# Editing a nanobody against plastocyanin

The target is plastocyanin from Gammaproteobacteria.

Target sequence: MIRMSPTLLCGMLLVLATGVRAGGEPVEITIRDYAFQPAAITVPAGTTVRWVNREKRQYHSVWFEALGEPEPDYIFPEESYERSFDSPGEFPYRCGPHPEMRGMVTVSE

Starting nanobody, numbered sequentially along the chain: EVQLVESGGGLVQAGGSLRLSCVASGITISSHVIAWYRQPPGNERDWVATIVGSRTYYADSVKGRFTVSRDNAKNTLYLQMNSLEPEDTATYYCWDFNRGIWGQGTLVTVSS

All structures and binding effects here are computational predictions, with no experimental measurements behind them.

## 1. Thr50 to Gly

What happens when the binder's Thr50, in CDR2, becomes Gly?

The variant is predicted to bind better than the starting design and becomes the incumbent. Thr50 rested against target Ala66 and hydrogen-bonded to its backbone, whereas Gly makes no lasting contact. Elsewhere, binder Tyr37 gains a hydrogen bond to target Glu65 and binder Val52 reaches target Leu67, while binder Val33 and Phe97 lose some packing. Removing the side chain may let the surfaces settle differently.

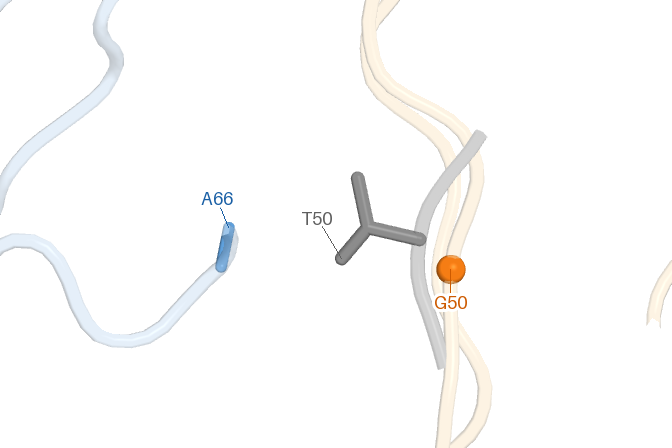
Thr50 to Gly beside target Ala66, with the old side chain gray, the new one orange and target residues blue. Here and below, any dashes link polar atoms that lie close in one sampled model; the text follows the consensus of the predictions, so the two can differ.

## 2. Gly53 to Lys, Phe97 to Trp

How does the incumbent respond to Gly53 to Lys in CDR2 with Phe97 to Trp in CDR3?

This pair is predicted to bind far worse. Lys53 forms a salt bridge with target Glu90, which Gly only grazed. Trp97 keeps Phe's contacts with target Pro92, Tyr93 and Arg102, but trades Gly103 and Met104 for Ala66. Binder Tyr37 and Trp47 both lose target Glu65, which may outweigh the new charge pair.

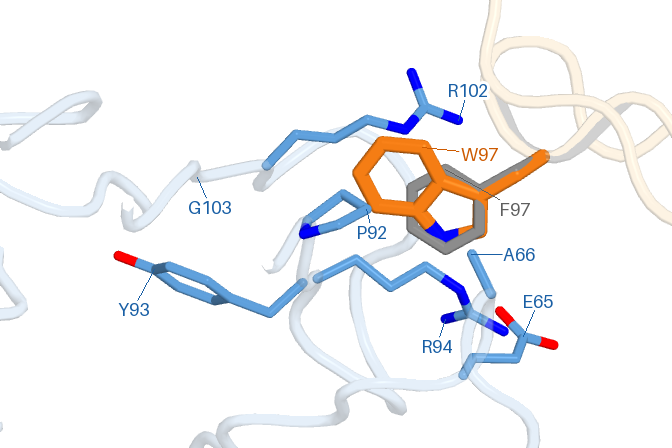
Phe97 to Trp near target Ala66, Pro92, Tyr93 and Arg102, with the old binder laid onto the new pose.

## 3. Phe97 to Trp

What does Phe97 to Trp do alone?

Predicted binding is far worse, and the Gly50 design stays the incumbent. Trp covers the same target residues as Phe (Pro92, Tyr93, Arg102, Gly103 and Met104), keeps the backbone hydrogen bond to Arg102 and adds one to the backbone of Tyr93. These contacts do not explain the decline.

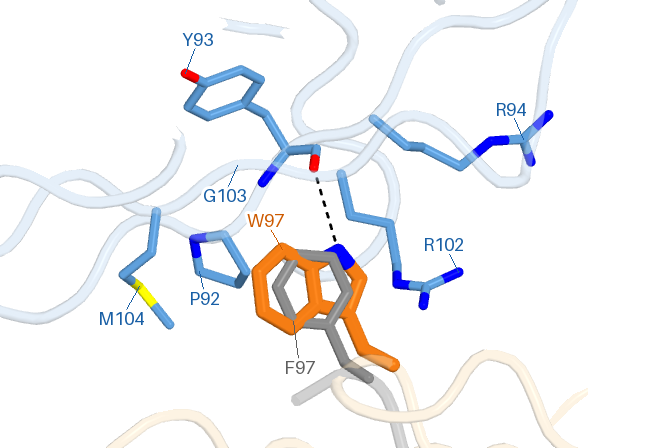
Phe97 to Trp among target Pro92, Tyr93, Arg102, Gly103 and Met104.

## 4. Gly53 to Lys, Thr56 to Leu, Phe97 to Trp, Gly100 to Phe

What follows from combining Gly53 to Lys, Thr56 to Leu, Phe97 to Trp and Gly100 to Phe?

The variant is predicted to bind far worse, and it cannot be placed reliably on the target. Previously, Thr56 had no stable contact, and the two glycines only brushed target Glu90 and Arg102. Trp97 is a suspect, having been unfavorable alone in this incumbent, but the edits cannot be separated.

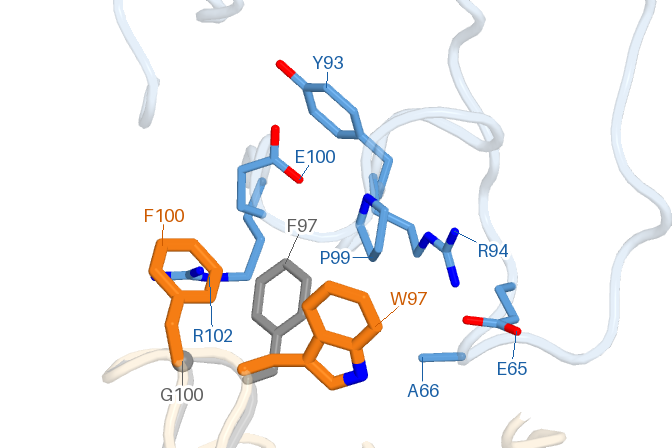
Phe97 to Trp and Gly100 to Phe, laid onto the earlier pose near target Glu65, Arg94 and Arg102.

## 5. Gly53 to Lys, Gly100 to Tyr

How does Gly53 to Lys fare alongside Gly100 to Tyr in CDR3?

Together they are predicted to bind far worse. The nanobody adopts a different pose: Lys53 forms a salt bridge with target Glu71 and a hydrogen bond to target Tyr74, while Tyr100 hydrogen-bonds to target Tyr34. New polar contacts need not mean progress when they come with a different placement.

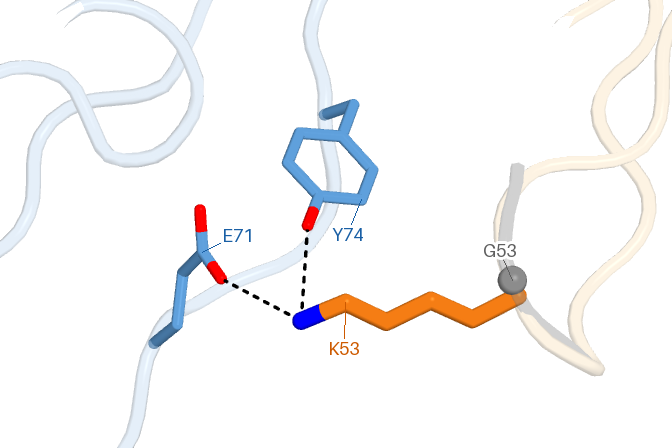
Gly53 to Lys near target Glu71 and Tyr74, with the old binder laid onto the new pose.

## 6. Gly50 to Thr, Gly53 to Lys, Phe97 to Trp, Gly100 to Tyr

What is the effect of Gly50 to Thr, Gly53 to Lys, Phe97 to Trp and Gly100 to Tyr together?

This variant is predicted to bind better, and all four edits pass into the new incumbent. In a shifted pose, Thr50 regains its hydrogen bond to the target's Ala66 backbone, and Lys53 pairs with target Glu90. Trp97 spans target Ala66, Pro92, Tyr93, Arg94 and Arg102. Tyr100 lies against target Arg94 and hydrogen-bonds to both it and Glu65, as a hydroxyl that can donate and accept is well suited to do.

Binder Tyr37 and Trp47 lose Glu65, as in variant 2, but Tyr100 now supplies a partner for it. Since subsets of these edits fared poorly, the residues appear to depend on one another.

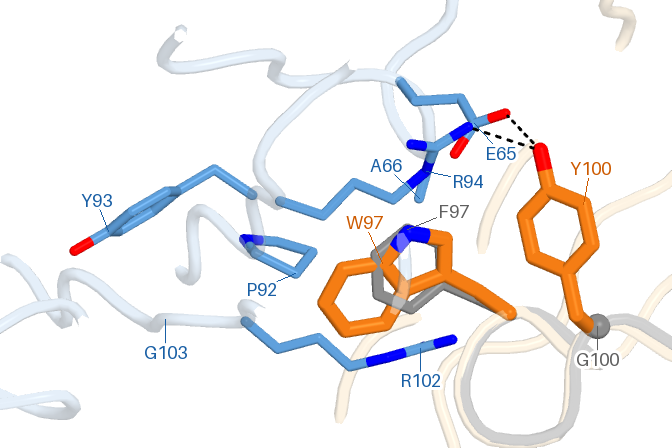
Phe97 to Trp and Gly100 to Tyr near target Glu65, Pro92, Arg94 and Arg102, with the old binder laid onto the new pose.

## 7. Tyr100 to Arg

What does Tyr100 to Arg do to the incumbent?

It is predicted to bind far worse, with no dependable pose. Tyr linked the target's acidic Glu65 and basic Arg94. Arg could in principle pair with Glu65, but it lacks the aromatic ring and would bring positive charge close to target Arg94 and Arg102, a plausible source of repulsion.

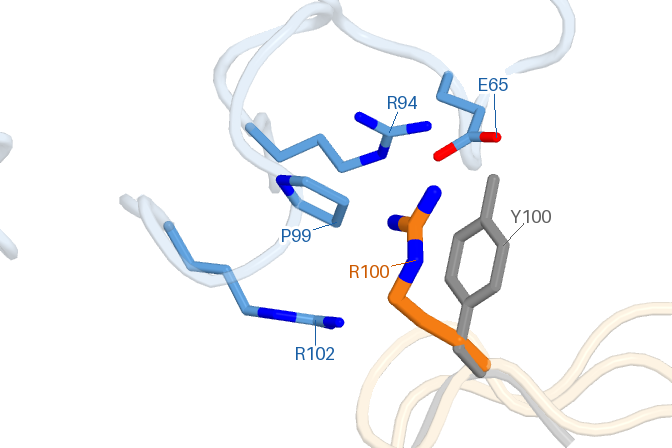
Tyr100 to Arg, laid onto the earlier pose near target Glu65, Arg94 and Arg102.

## 8. Trp95 to Ser

How does Trp95 to Ser, in CDR3, turn out?

The prediction is far worse binding, and no convincing complex emerges. Trp95 lay against target Glu65 and Ala66. Ser is much too small to cover the same surface, and losing the large ring may also leave CDR3 less well supported.

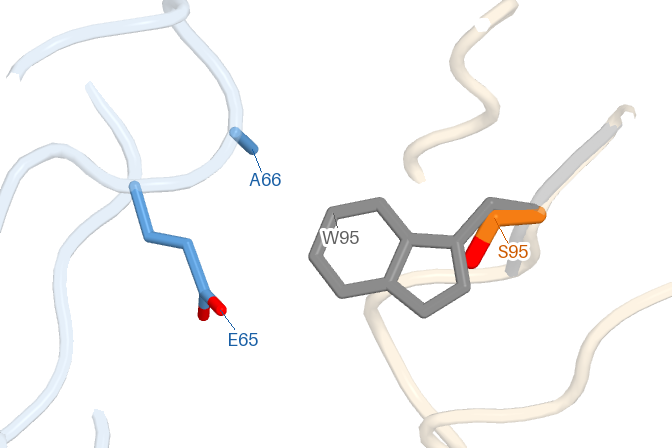
Trp95 to Ser, laid onto the earlier pose beside target Glu65 and Ala66.

## 9. Val52 to Ile

Does Val52 to Ile, in CDR2, make a difference?

The Ile variant is predicted to bind worse, so Val stays. Both side chains touch target Glu90 and Pro92, and the contacts alone give no reason for the drop. The space may simply suit Val, with the extra carbon reaching no new partner.

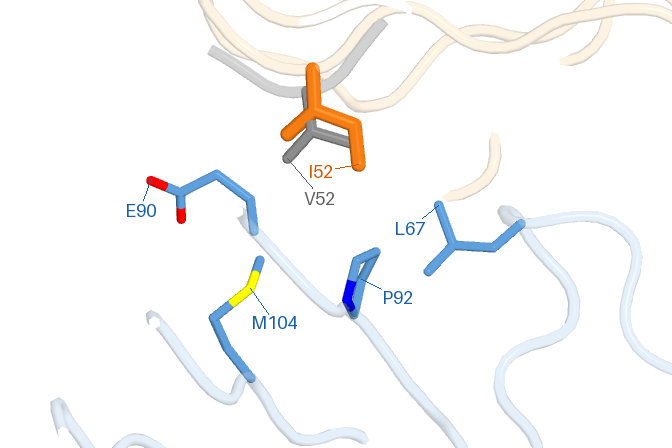
Val52 to Ile near target Leu67, Glu90, Pro92 and Met104.

## 10. Thr50 to Ile, Asn98 to Asp

What comes of Thr50 to Ile with Asn98 to Asp in CDR3?

The pair is predicted to bind far worse, and its placement is uncertain. Asn98 only skimmed target Arg102. Ile50 is bulkier than Thr and lacks the hydroxyl for bonding to the target's Ala66 backbone. Gly managed without that bond in variant 1, so crowding may matter, although neither edit is tested alone.

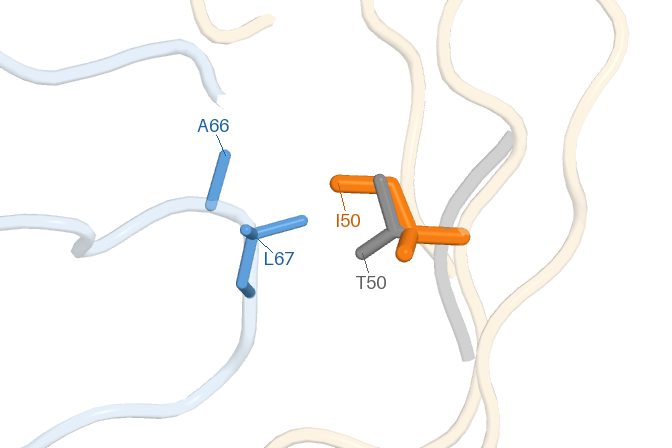
Thr50 to Ile, laid onto the earlier pose beside target Ala66 and Leu67.

## 11. Trp97 to Tyr

What happens when Trp97 becomes Tyr?

This edit is predicted to make binding far worse, leaving no trustworthy pose. Trp stretched from target Ala66 across Pro92, Tyr93, Arg94 and Arg102, and a single ring may not fill that space. Phe did better than Trp in the Gly50 design, however, so the preferred ring seems to depend on its surroundings.

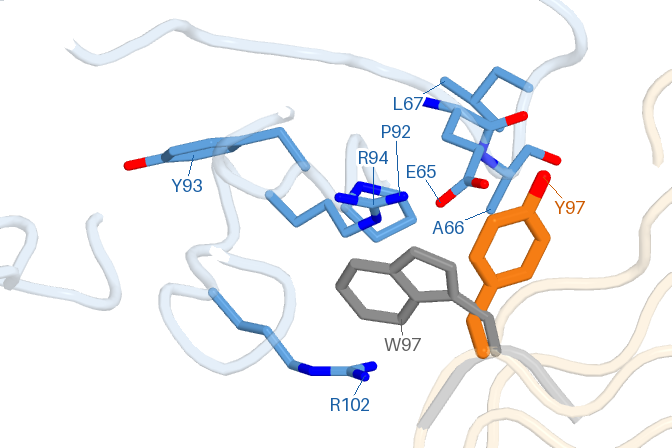
Trp97 to Tyr, laid onto the earlier pose among target Ala66, Pro92, Tyr93, Arg94 and Arg102.

## 12. Arg55 to Val, Asn98 to Asp

How does Arg55 to Val in CDR2 fare with Asn98 to Asp?

The variant is predicted to bind better and takes over as the incumbent, carrying both edits. Arg55 touched target Pro88 and Gly89 and formed a salt bridge with Glu109. Val gives up that bridge and sits against target Gly89 and Glu90, where a compact side chain may fit more snugly. Asp98, like Asn, only grazes target Arg102, though their opposite charges could help. Neither edit can take sole credit.

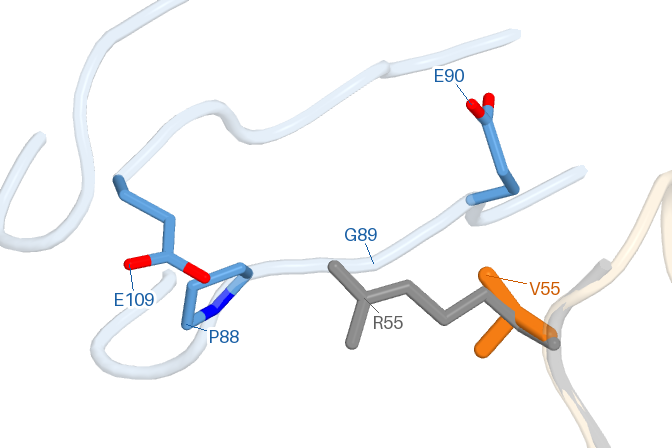
Arg55 to Val near target Pro88, Gly89, Glu90 and Glu109.

## 13. Val33 to Arg, Thr50 to Ser

What results from Val33 to Arg in CDR1 plus Thr50 to Ser?

Binding is predicted to be far worse, with no reliable docking. Val33 made a nonpolar contact with target Pro92, a spot that a long, charged Arg probably suits poorly. Ser50 keeps a hydroxyl but drops the methyl group that may help Thr fit against target Ala66. Either edit could be responsible.

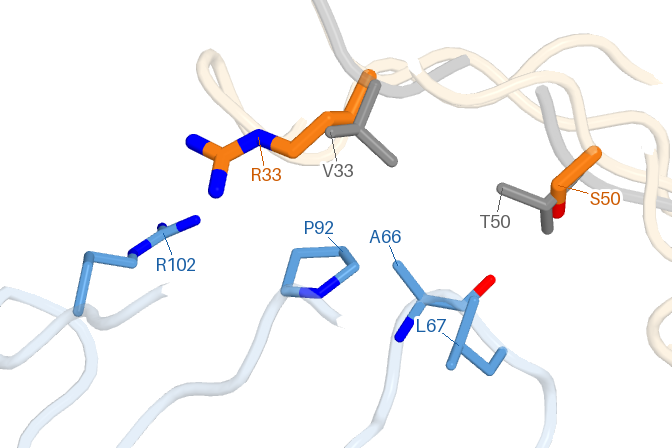
Val33 to Arg and Thr50 to Ser, laid onto the earlier pose near target Ala66 and Pro92.

## 14. Lys53 to Phe, Tyr100 to Trp

How do Lys53 to Phe and Tyr100 to Trp compare with the incumbent?

They are predicted to bind worse. Phe53 still touches target Glu90 but cannot form the salt bridge. Trp100 leans on target Arg94 and Pro99, without Tyr's hydrogen bonds to Glu65 and Arg94. Ring contact seems not to repay the lost polar interactions, though each edit's share is unknown.

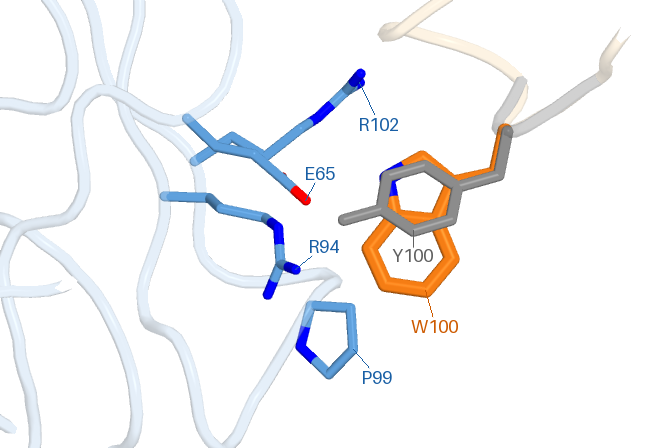
Tyr100 to Trp near target Glu65, Arg94, Pro99 and Arg102.

## 15. Tyr57 to Leu

What is the effect of Tyr57 to Leu in CDR2?

Leu is predicted to bind worse. It keeps the nonpolar contact with target Leu67 but loses Tyr's hydrogen bond to the backbone of target Glu90. Binder Val55 also slips off target Gly89, while Thr50 picks up Leu67. Tyr probably helps by tying the target's loop and strand to one side chain.

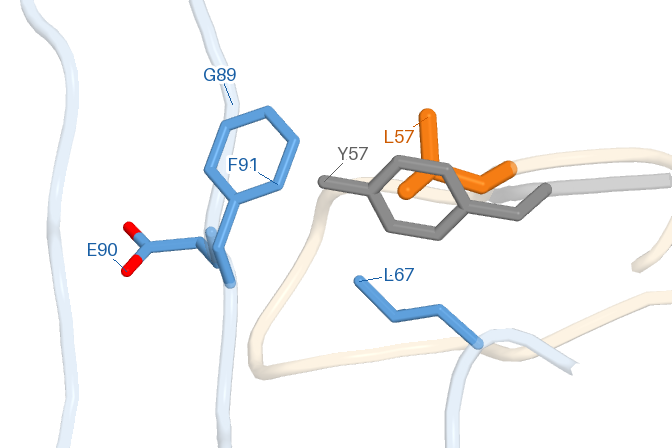
Tyr57 to Leu near target Leu67, Gly89 and Glu90.

## 16. Val33 to Pro, Val52 to Pro, Tyr57 to Ile, Tyr100 to Ser

What happens with Val33 to Pro, Val52 to Pro, Tyr57 to Ile and Tyr100 to Ser?

This combination is predicted to bind far worse and finds no credible pose. It replaces both valines touching target Pro92 and both tyrosines, which hydrogen-bonded to target Glu90, Glu65 and Arg94. Proline may also distort the binder's backbone, so no single cause stands out.

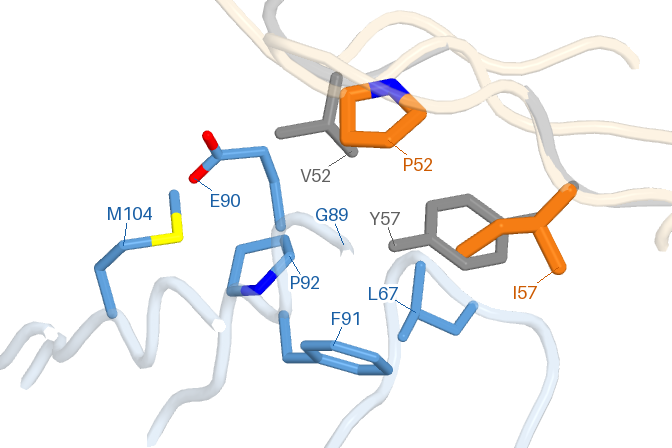
Tyr57 to Ile and Val52 to Pro, laid onto the earlier pose near target Leu67, Glu90 and Pro92.

## 17. Val52 to Ser, Lys53 to Asn, Trp95 to Ile, Asp98 to Ser

How does the incumbent respond to Val52 to Ser, Lys53 to Asn, Trp95 to Ile and Asp98 to Ser?

The variant is predicted to bind far worse. The pose shifts, and Ser52, Asn53 and Ile95 hold no steady contact where their predecessors met target Glu90, Pro92 and Glu65. Binder Val55 and Tyr57 also lose their hold on Glu90. A hydrogen bond from Ser98 to Glu90 and new packing by binder Val33 and Trp47 apparently cannot compensate.

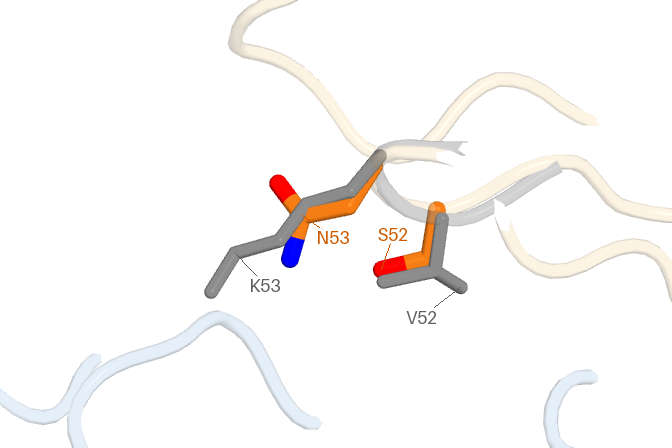
Val52 to Ser and Lys53 to Asn, with the old binder laid onto the new pose and no target residue close enough to draw.

## What this target wants

Variant 12 is the best overall, with a confidently modelled interface and far better predicted binding than the start. It carries Lys53, Val55, Trp97, Asp98 and Tyr100, with position 50 back at Thr.

Final sequence: EVQLVESGGGLVQAGGSLRLSCVASGITISSHVIAWYRQPPGNERDWVATIVKSVTYYADSVKGRFTVSRDNAKNTLYLQMNSLEPEDTATYYCWDWDRYIWGQGTLVTVSS

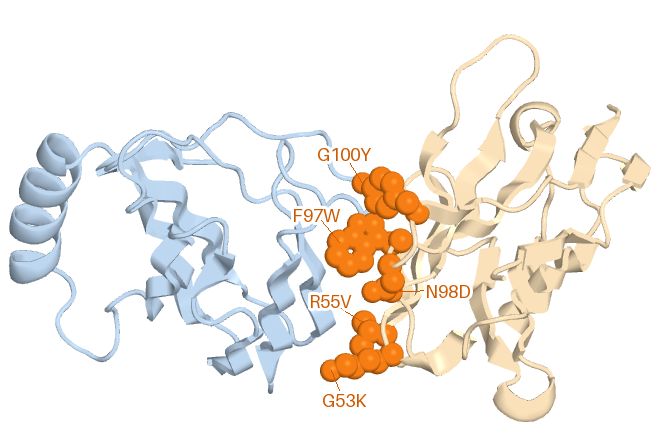
The final complex, with the target pale blue, the binder pale orange and side chains that differ from the start as orange spheres.

The predictions favor a binder that spans the target's loop from Glu65 to Gly68 and its strands around Glu90, Pro92, Arg94 and Arg102. In CDR3, they favor large aromatics: Trp95 against target Glu65, Trp97 across the middle of the site with hydrogen bonds to Glu65 and through its backbone to Arg102, and Tyr100 linking Glu65 to Arg94. Trp97 is favored only in the right company, arriving with Thr50, Lys53 and Tyr100.

Elsewhere on the binder, the best design uses compact valines at 33, 52 and 55 against target Pro92, Glu90 and Gly89, and a positive Lys53 opposite Glu90. Thr50 and Tyr57 offer hydroxyls to the backbones of target Ala66 and Glu90, while framework Trp47 covers target Leu67 and Gly68. Support for positions 33, 53 and 55 comes only from combined edits.

In this setting, the predictions argue against shrinking Trp95 or Trp97, enlarging Val52, putting positive charge at binder position 100, and trading the hydrogen bonds of Tyr57 or Tyr100 for nonpolar contact alone.